User: My antibody Fv targets a nucleotidyltransferase family protein from unclassified Sulfuricurvum.

Target: MTKSLILNFLQQNKEMIKTKYQVKQIGLFGSYVKGLETDESDIDILVDMPSSFDNYYDLKEFLESSLQKRVDLGLIGTVREHLKEKILSEVEYVR

Starting design: VH: QVQLVESGGVVVQPGGSLRLSCAASGFDFDLYALHWVRQAPGKGLEWVSLIILPADLIHYSDSVKGRFTISRDNSKNSLYLQMNSLRTEDTALYYCAKDNRFFTIGPGFDAWGQGTLVTVSS VL: QSVLTQPPSASGTPGQRVTISCSGSSAISGRSDFNWYQHLPGTAPKLLIYSNNRRPSGVPDRFSGSKSGTSASLAISGLQSEDEADYYCAAMGRRQPTVFGGGTKLTVL

This is the structural model for those sequences.
Amino acid sequence: MTKSLILNFLQQNKEMIKTKYQVKQIGLFGSYVKGLETDESDIDILVDMPSSFDNYYDLKEFLESSLQKRVDLGLIGTVREHLKEKILSEVEYVR
Amino acid sequence: QVQLVESGGVVVQPGGSLRLSCAASGFDFDLYALHWVRQAPGKGLEWVSLIILPADLIHYSDSVKGRFTISRDNSKNSLYLQMNSLRTEDTALYYCAKDNRFFTIGPGFDAWGQGTLVTVSS
Amino acid sequence: QSVLTQPPSASGTPGQRVTISCSGSSAISGRSDFNWYQHLPGTAPKLLIYSNNRRPSGVPDRFSGSKSGTSASLAISGLQSEDEADYYCAAMGRRQPTVFGGGTKLTVL
């Protein structure tokens, strides 16, 4: 599992993810973006989506079953500006 | 030093209302999911409710839906639980708890308060 | 139908290894993370294991966690009298962000 494989998967499924789960943005961050991943690394994904635990859970399940790895799914929201800058500068969004 | 302190637990009658508070310190309060968890006498832990990122996502267990309201005030580093239409089965020690990771929802709570006791009896 | 099932009790003598099981129903994903809590009544619950097998700072390495599919296990090696407590597994369920097991009371003989 590589950064390129994950980003290609997200790109190929972008329109379905946006429509089905009401996702505004989805991106990869963490070890896979930094090139520091191991075979044991979880896939860190950040999403901007409306509040719905059911959609959050269903998206997480979809990503995990599709990628066959554990996905750490984070919700972007109101954060302090200095933390937001640091976190978002490390995210690679799909177009 | 992460700290969570619950307050407001008292004896109330069935059908009554009560508001619990949880004062937080030692972490960036507005970055984490916060939860209420309760333990009825002689029973195990039961998840009650969560709130993450200024009311963007709120969720309740089926046992309290429609009766309880979770809220937070980030300017006061405080979490609240408004409990209405109280029943005897709501008698429990109520804990507030902090999720262990940024921006996520999970079962990993790395900080808990000592709890505040709510007793619902005639 | 319990989402997470634990034995109600377990026991051991000092120095032994004790294992506490946690069996998930079909409502638990095969990729779910399991957490474990130690709870001494009258005190706050304590996170003992997170992400299936990781220990928070300050938790001794004689506590270990493992997962197989929708089931998890907590192992305590070198059992000590202060390990006498209630132990809860937890995982995300379809209906709730956190579902706790029923708890296991560990007695140290």

How does it sit?

Model: HC Leu57, HC Ile105, LC Met92 and LC Pro97 gather around the target's Phe53. HC CDR3 lies along the strand from Asp72 to Leu75, with salt bridges nearby. Binder residues carry HC or LC, numbered sequentially along each chain; unlabelled residues are the target's. All structures and outcomes here are computed, with no experiments behind them.

User: Where does LC S29K fall: stronger, weaker or no change?

Model: No predicted change. This CDR1 position trades a hydrogen bond to Glu61 for packing against it, so that bond seems dispensable.

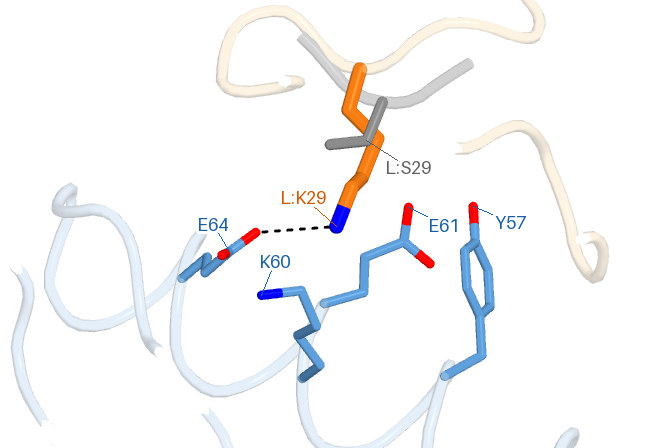
LC S29K near Glu61, with the old side chain gray, the new orange and target residues blue. Each close-up shows one of several predicted models, with close polar atoms joined by dashes; a bond that most other predictions lack is treated as absent in the text.

User: Do HC L53E and LC R31K improve complementarity?

Model: No, modelled binding is unchanged. HC position 53 only grazes Thr78 either way. LC Lys31 still packs against Glu64 but loses arginine's hydrogen bond to Gln68, while new backbone bonds from HC CDR2 may compensate.

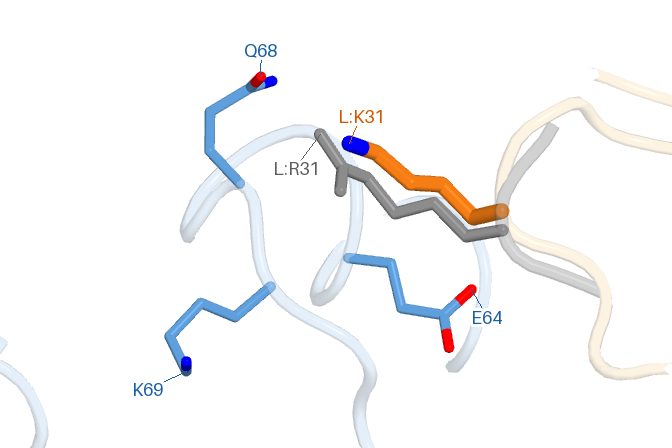
LC R31K with Glu64, Gln68 and Lys69.

User: Is the binder improved by HC F103Y with LC M92Y?

Model: It appears not; predicted binding worsens, and no reliable pose emerges. HC Phe103 normally packs against Gly74, Val79 and Ile87, and LC Met92 against Phe53 and Tyr57. Either tyrosine might fit poorly.

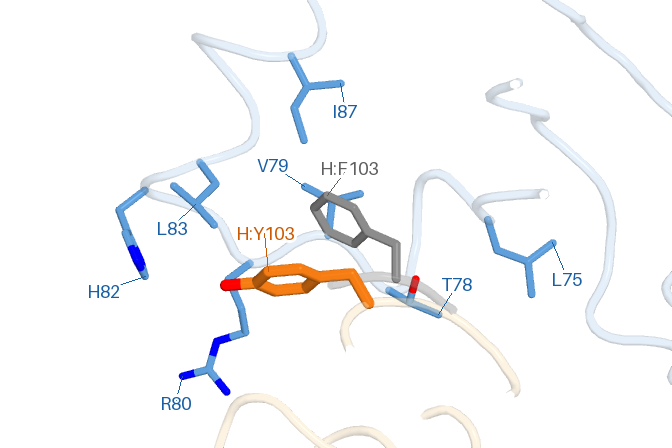
HC F103Y near Leu75, Val79 and Ile87.

User: Does LC P97Y make it bind better?

Model: No, it is predicted to bind far worse, without a convincing pose. This CDR3 proline rests against Phe53, where a large ring may not fit.

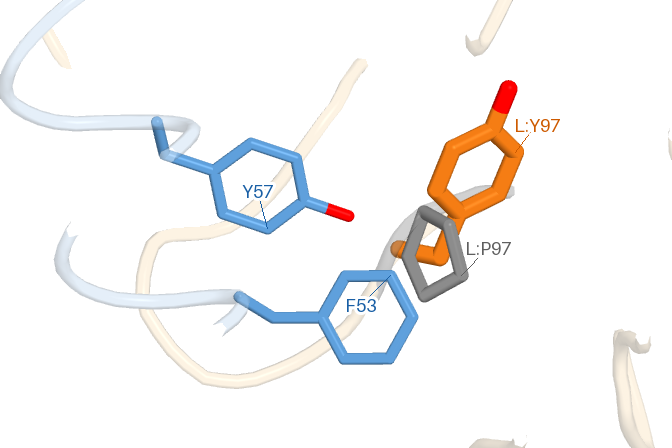
LC P97Y with Phe53 and Tyr57.

User: Is LC R54I stronger or weaker than the working design?

Model: Weaker, by prediction, with the pose uncertain. This CDR2 arginine has no steady target contact here, so contacts don't explain the loss.

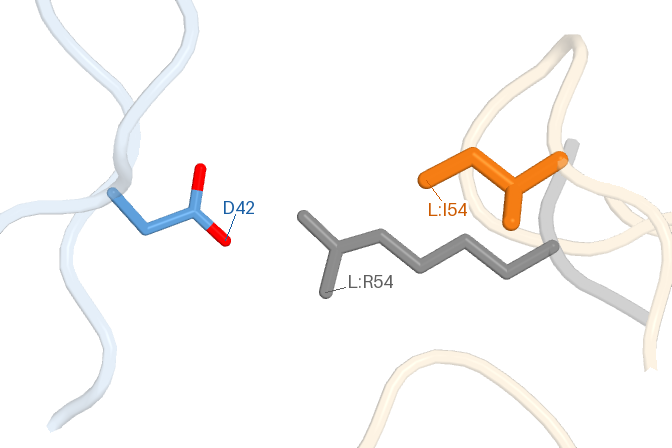
LC R54I near Asp42.

User: Is LC P97K bad news for binding?

Model: Yes, very bad in the prediction, and no dependable pose forms. Lysine, like tyrosine, is larger than proline, which suggests limited room beside Phe53.

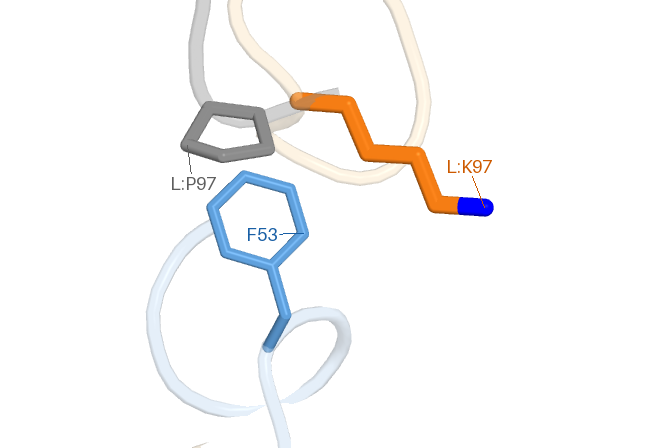
LC P97K near Phe53, laid onto the earlier design's pose.

User: How would you sort LC G93F?

Model: Under no predicted change. Like glycine, the new ring only brushes Phe53 and Tyr57, so its bulk adds little packing.

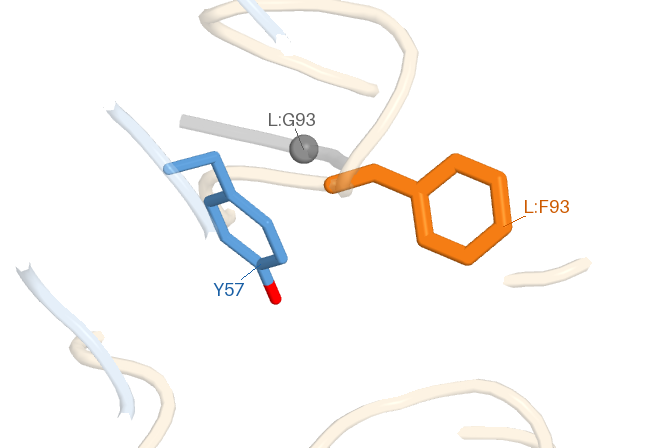
LC G93F beside Tyr57.

User: Do HC L31V and LC M92K improve the fit?

Model: No, computed binding worsens and the pose is unresolved. Shortening HC Leu31 may weaken its packing on Leu83, while LC Lys92 would bring charge to an aromatic patch. Either could be responsible.

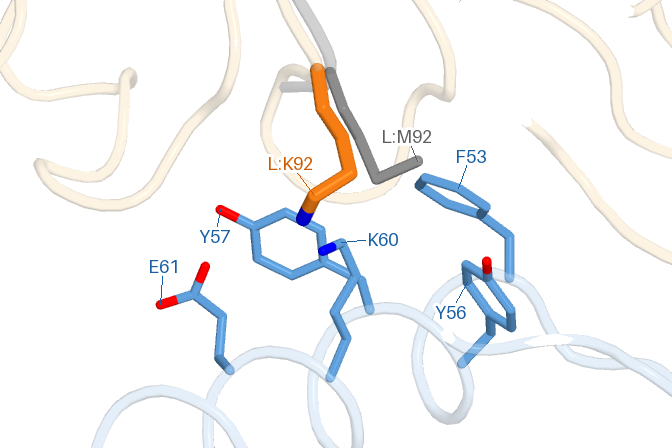
LC M92K near Phe53 and Tyr57, laid onto the earlier design's pose.

User: Is the design improved by HC L31Y with LC R54Y?

Model: Apparently not; predicted binding drops, with no trustworthy pose. Tyrosine may suit Leu83 less than leucine does, but replacing LC Arg54 alone also hurts, so the cause is unclear.

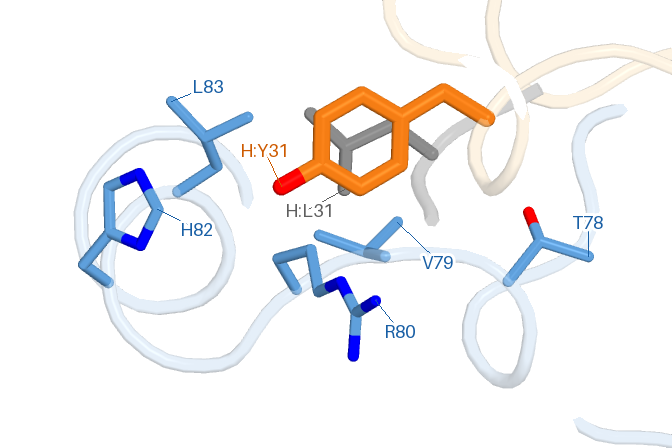
HC L31Y near Arg80 and Leu83.

User: Does LC M92P help it bind?

Model: No, it is expected to bind worse, and its placement is uncertain. Methionine's flexible, nonpolar chain reaches both Phe53 and Tyr57, a fit that proline, lysine and tyrosine may all struggle to match.

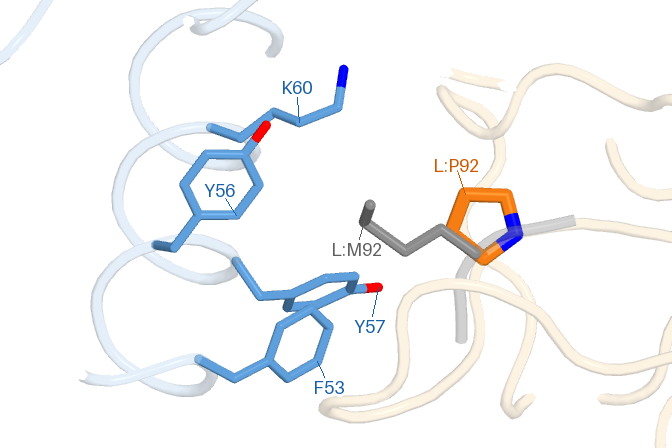
LC M92P near Phe53 and Tyr57, laid onto the earlier design's pose.

User: Is HC T104Y with LC S29N stronger or weaker?

Model: Neither; it is predicted about on par. HC Tyr104 exchanges threonine's hydrogen bonds to Tyr56 and the Leu73 backbone for one to Asp44, plus packing along Asp72 to Gly74. LC Asn29 loses the Glu61 bond. Gains and losses may cancel.

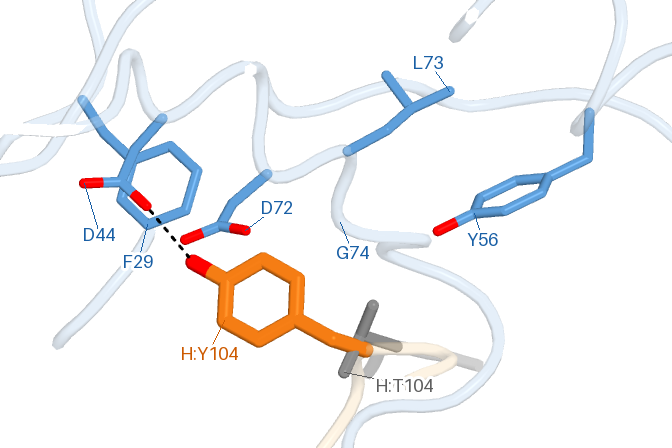
HC T104Y with Asp44, Tyr56, Asp72 and Leu73.

User: Are HC I105F and LC D33A bad news?

Model: Neither good nor bad in the model. HC Phe105 packs against Phe53 and Tyr56 as isoleucine does, while LC Ala33 gives up the Arg70 salt bridge, which seems nonessential here. The starting sequence remains the working design.

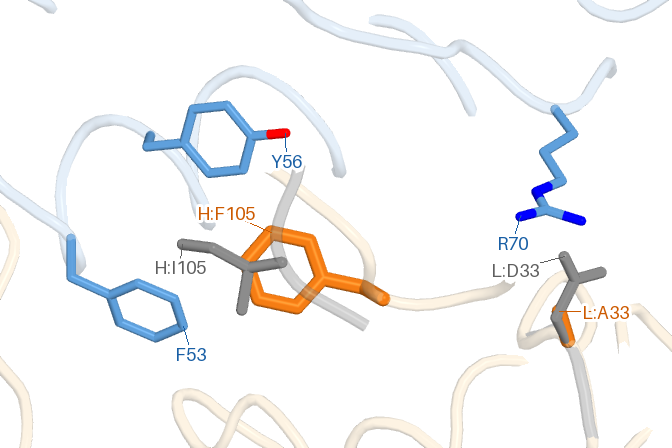
HC I105F and LC D33A with Phe53, Tyr56 and Arg70, the old binder laid onto the new pose.

User: Which bin takes HC F103K with LC R95G?

Model: Stronger, by a large predicted margin, so both edits enter the working design. HC Lys103 keeps the backbone hydrogen bond to Leu75 and packs against Leu75 and Ile76. Neighboring HC Phe102 takes over Ile87 and reaches Phe29, perhaps using space the old ring vacates. LC position 95 makes only glancing contact either way. Neither edit can be credited alone.

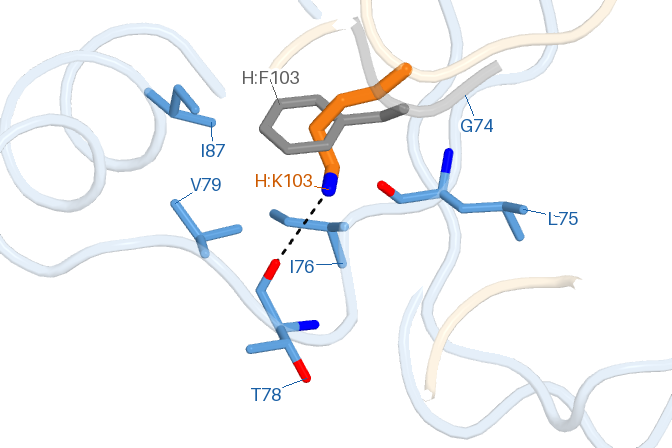
HC F103K with Leu75, Ile76, Val79 and Ile87.

User: Does HC L57F improve complementarity?

Model: Yes, predicted binding improves, and the edit is kept. This CDR2 phenylalanine retains leucine's contacts with Ser51, Ser52, Phe53 and Leu75, and adds Pro50 and Tyr56. HC Ile105 also gains Leu75. The broader ring probably fills this largely nonpolar patch more completely.

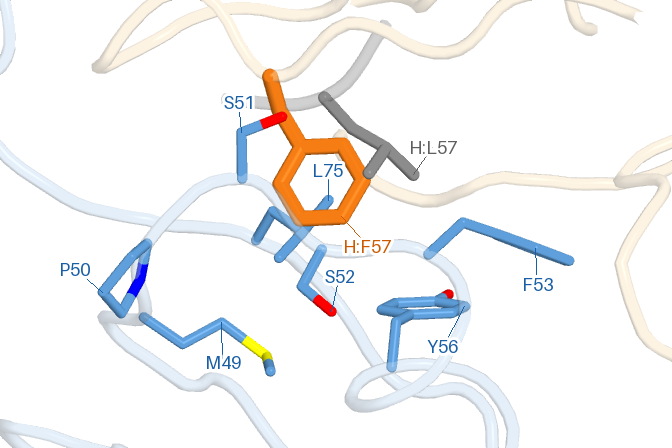
HC L57F with Pro50, Phe53, Tyr56 and Leu75.

User: Is the binder improved by LC G93I with LC P97A?

Model: It appears so in the prediction, and both are carried forward. LC Ile93 only skims Phe53 and Tyr57, while LC Ala97 preserves proline's Phe53 contact, consistent with a tight space. Elsewhere, HC Phe102 gains Leu46 and LC Ser51 forms a backbone hydrogen bond with Arg70, though LC Asp33 nears the like-charged Glu64. Small adjustments may explain the gain, but the edits' shares are unknown.

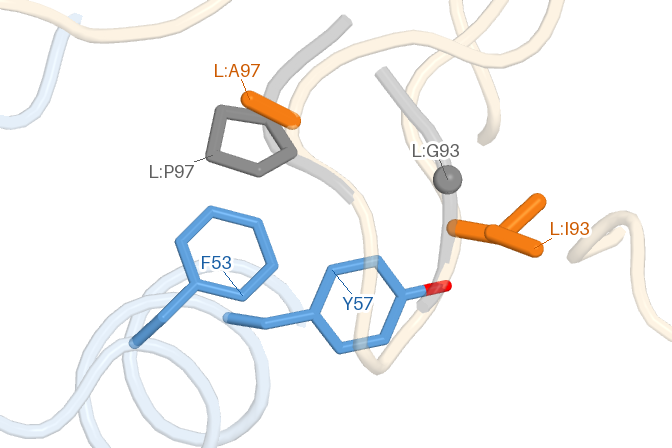
LC G93I and LC P97A with Phe53 and Tyr57.

User: Do HC F102G and LC G95V make it bind better?

Model: No, predicted binding is far worse, so neither is kept. HC Gly102 loses the ring's packing against Leu46 and Ile87, and LC Val95 loses the backbone hydrogen bond that glycine makes to Asp54 in the working design. The pose shifts, pulling HC Phe57 off Phe53. Either edit could contribute.

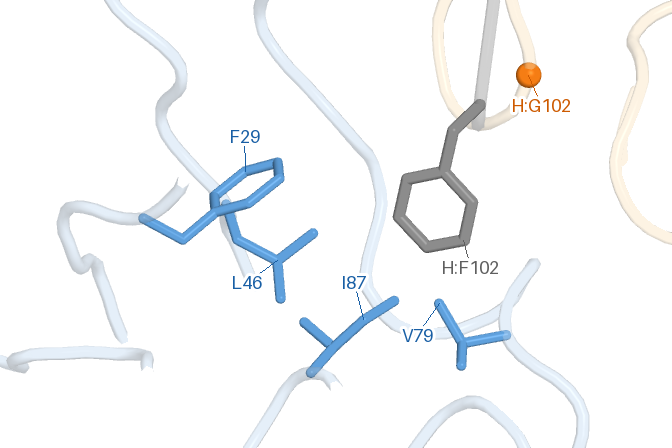
HC F102G with Phe29, Leu46 and Ile87.

User: Which design is best overall, and what does this target want?

Model: The best combines HC L57F and F103K with LC G93I, R95G and P97A. It has a confident modelled interface and is predicted to bind far better than the start.

Final design: VH: QVQLVESGGVVVQPGGSLRLSCAASGFDFDLYALHWVRQAPGKGLEWVSLIILPADFIHYSDSVKGRFTISRDNSKNSLYLQMNSLRTEDTALYYCAKDNRFKTIGPGFDAWGQGTLVTVSS VL: QSVLTQPPSASGTPGQRVTISCSGSSAISGRSDFNWYQHLPGTAPKLLIYSNNRRPSGVPDRFSGSKSGTSASLAISGLQSEDEADYYCAAMIRGQATVFGGGTKLTVL

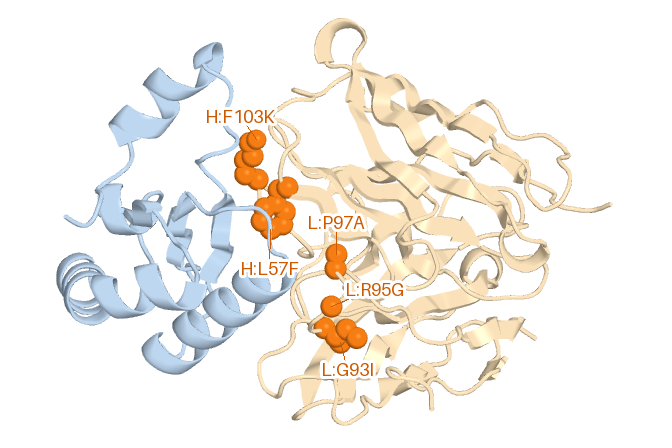
The final complex, target pale blue and binder pale orange, with changed side chains as orange spheres.

The predictions favor close nonpolar packing around Phe53, Tyr56 and Tyr57: an aromatic ring at HC 57, isoleucine or phenylalanine at HC 105, methionine at LC 92 and a small residue at LC 97. On paired evidence, they also favor HC Phe102 against Leu46 and Ile87, HC Leu31 against Leu83, and HC Lys103, backbone-bonded to Leu75, together with LC Gly95.

Salt bridges complete the modelled interface, including HC Asp30 to Arg80, HC Arg101 to Asp72, LC Arg94 to Asp54 and Asp58, and LC Arg54 to Asp42. LC 29, 31 and 33 appear more forgiving. The predictions argue against large side chains at LC 97, replacing LC Met92 or LC Arg54, and removing the HC 102 ring while enlarging LC 95.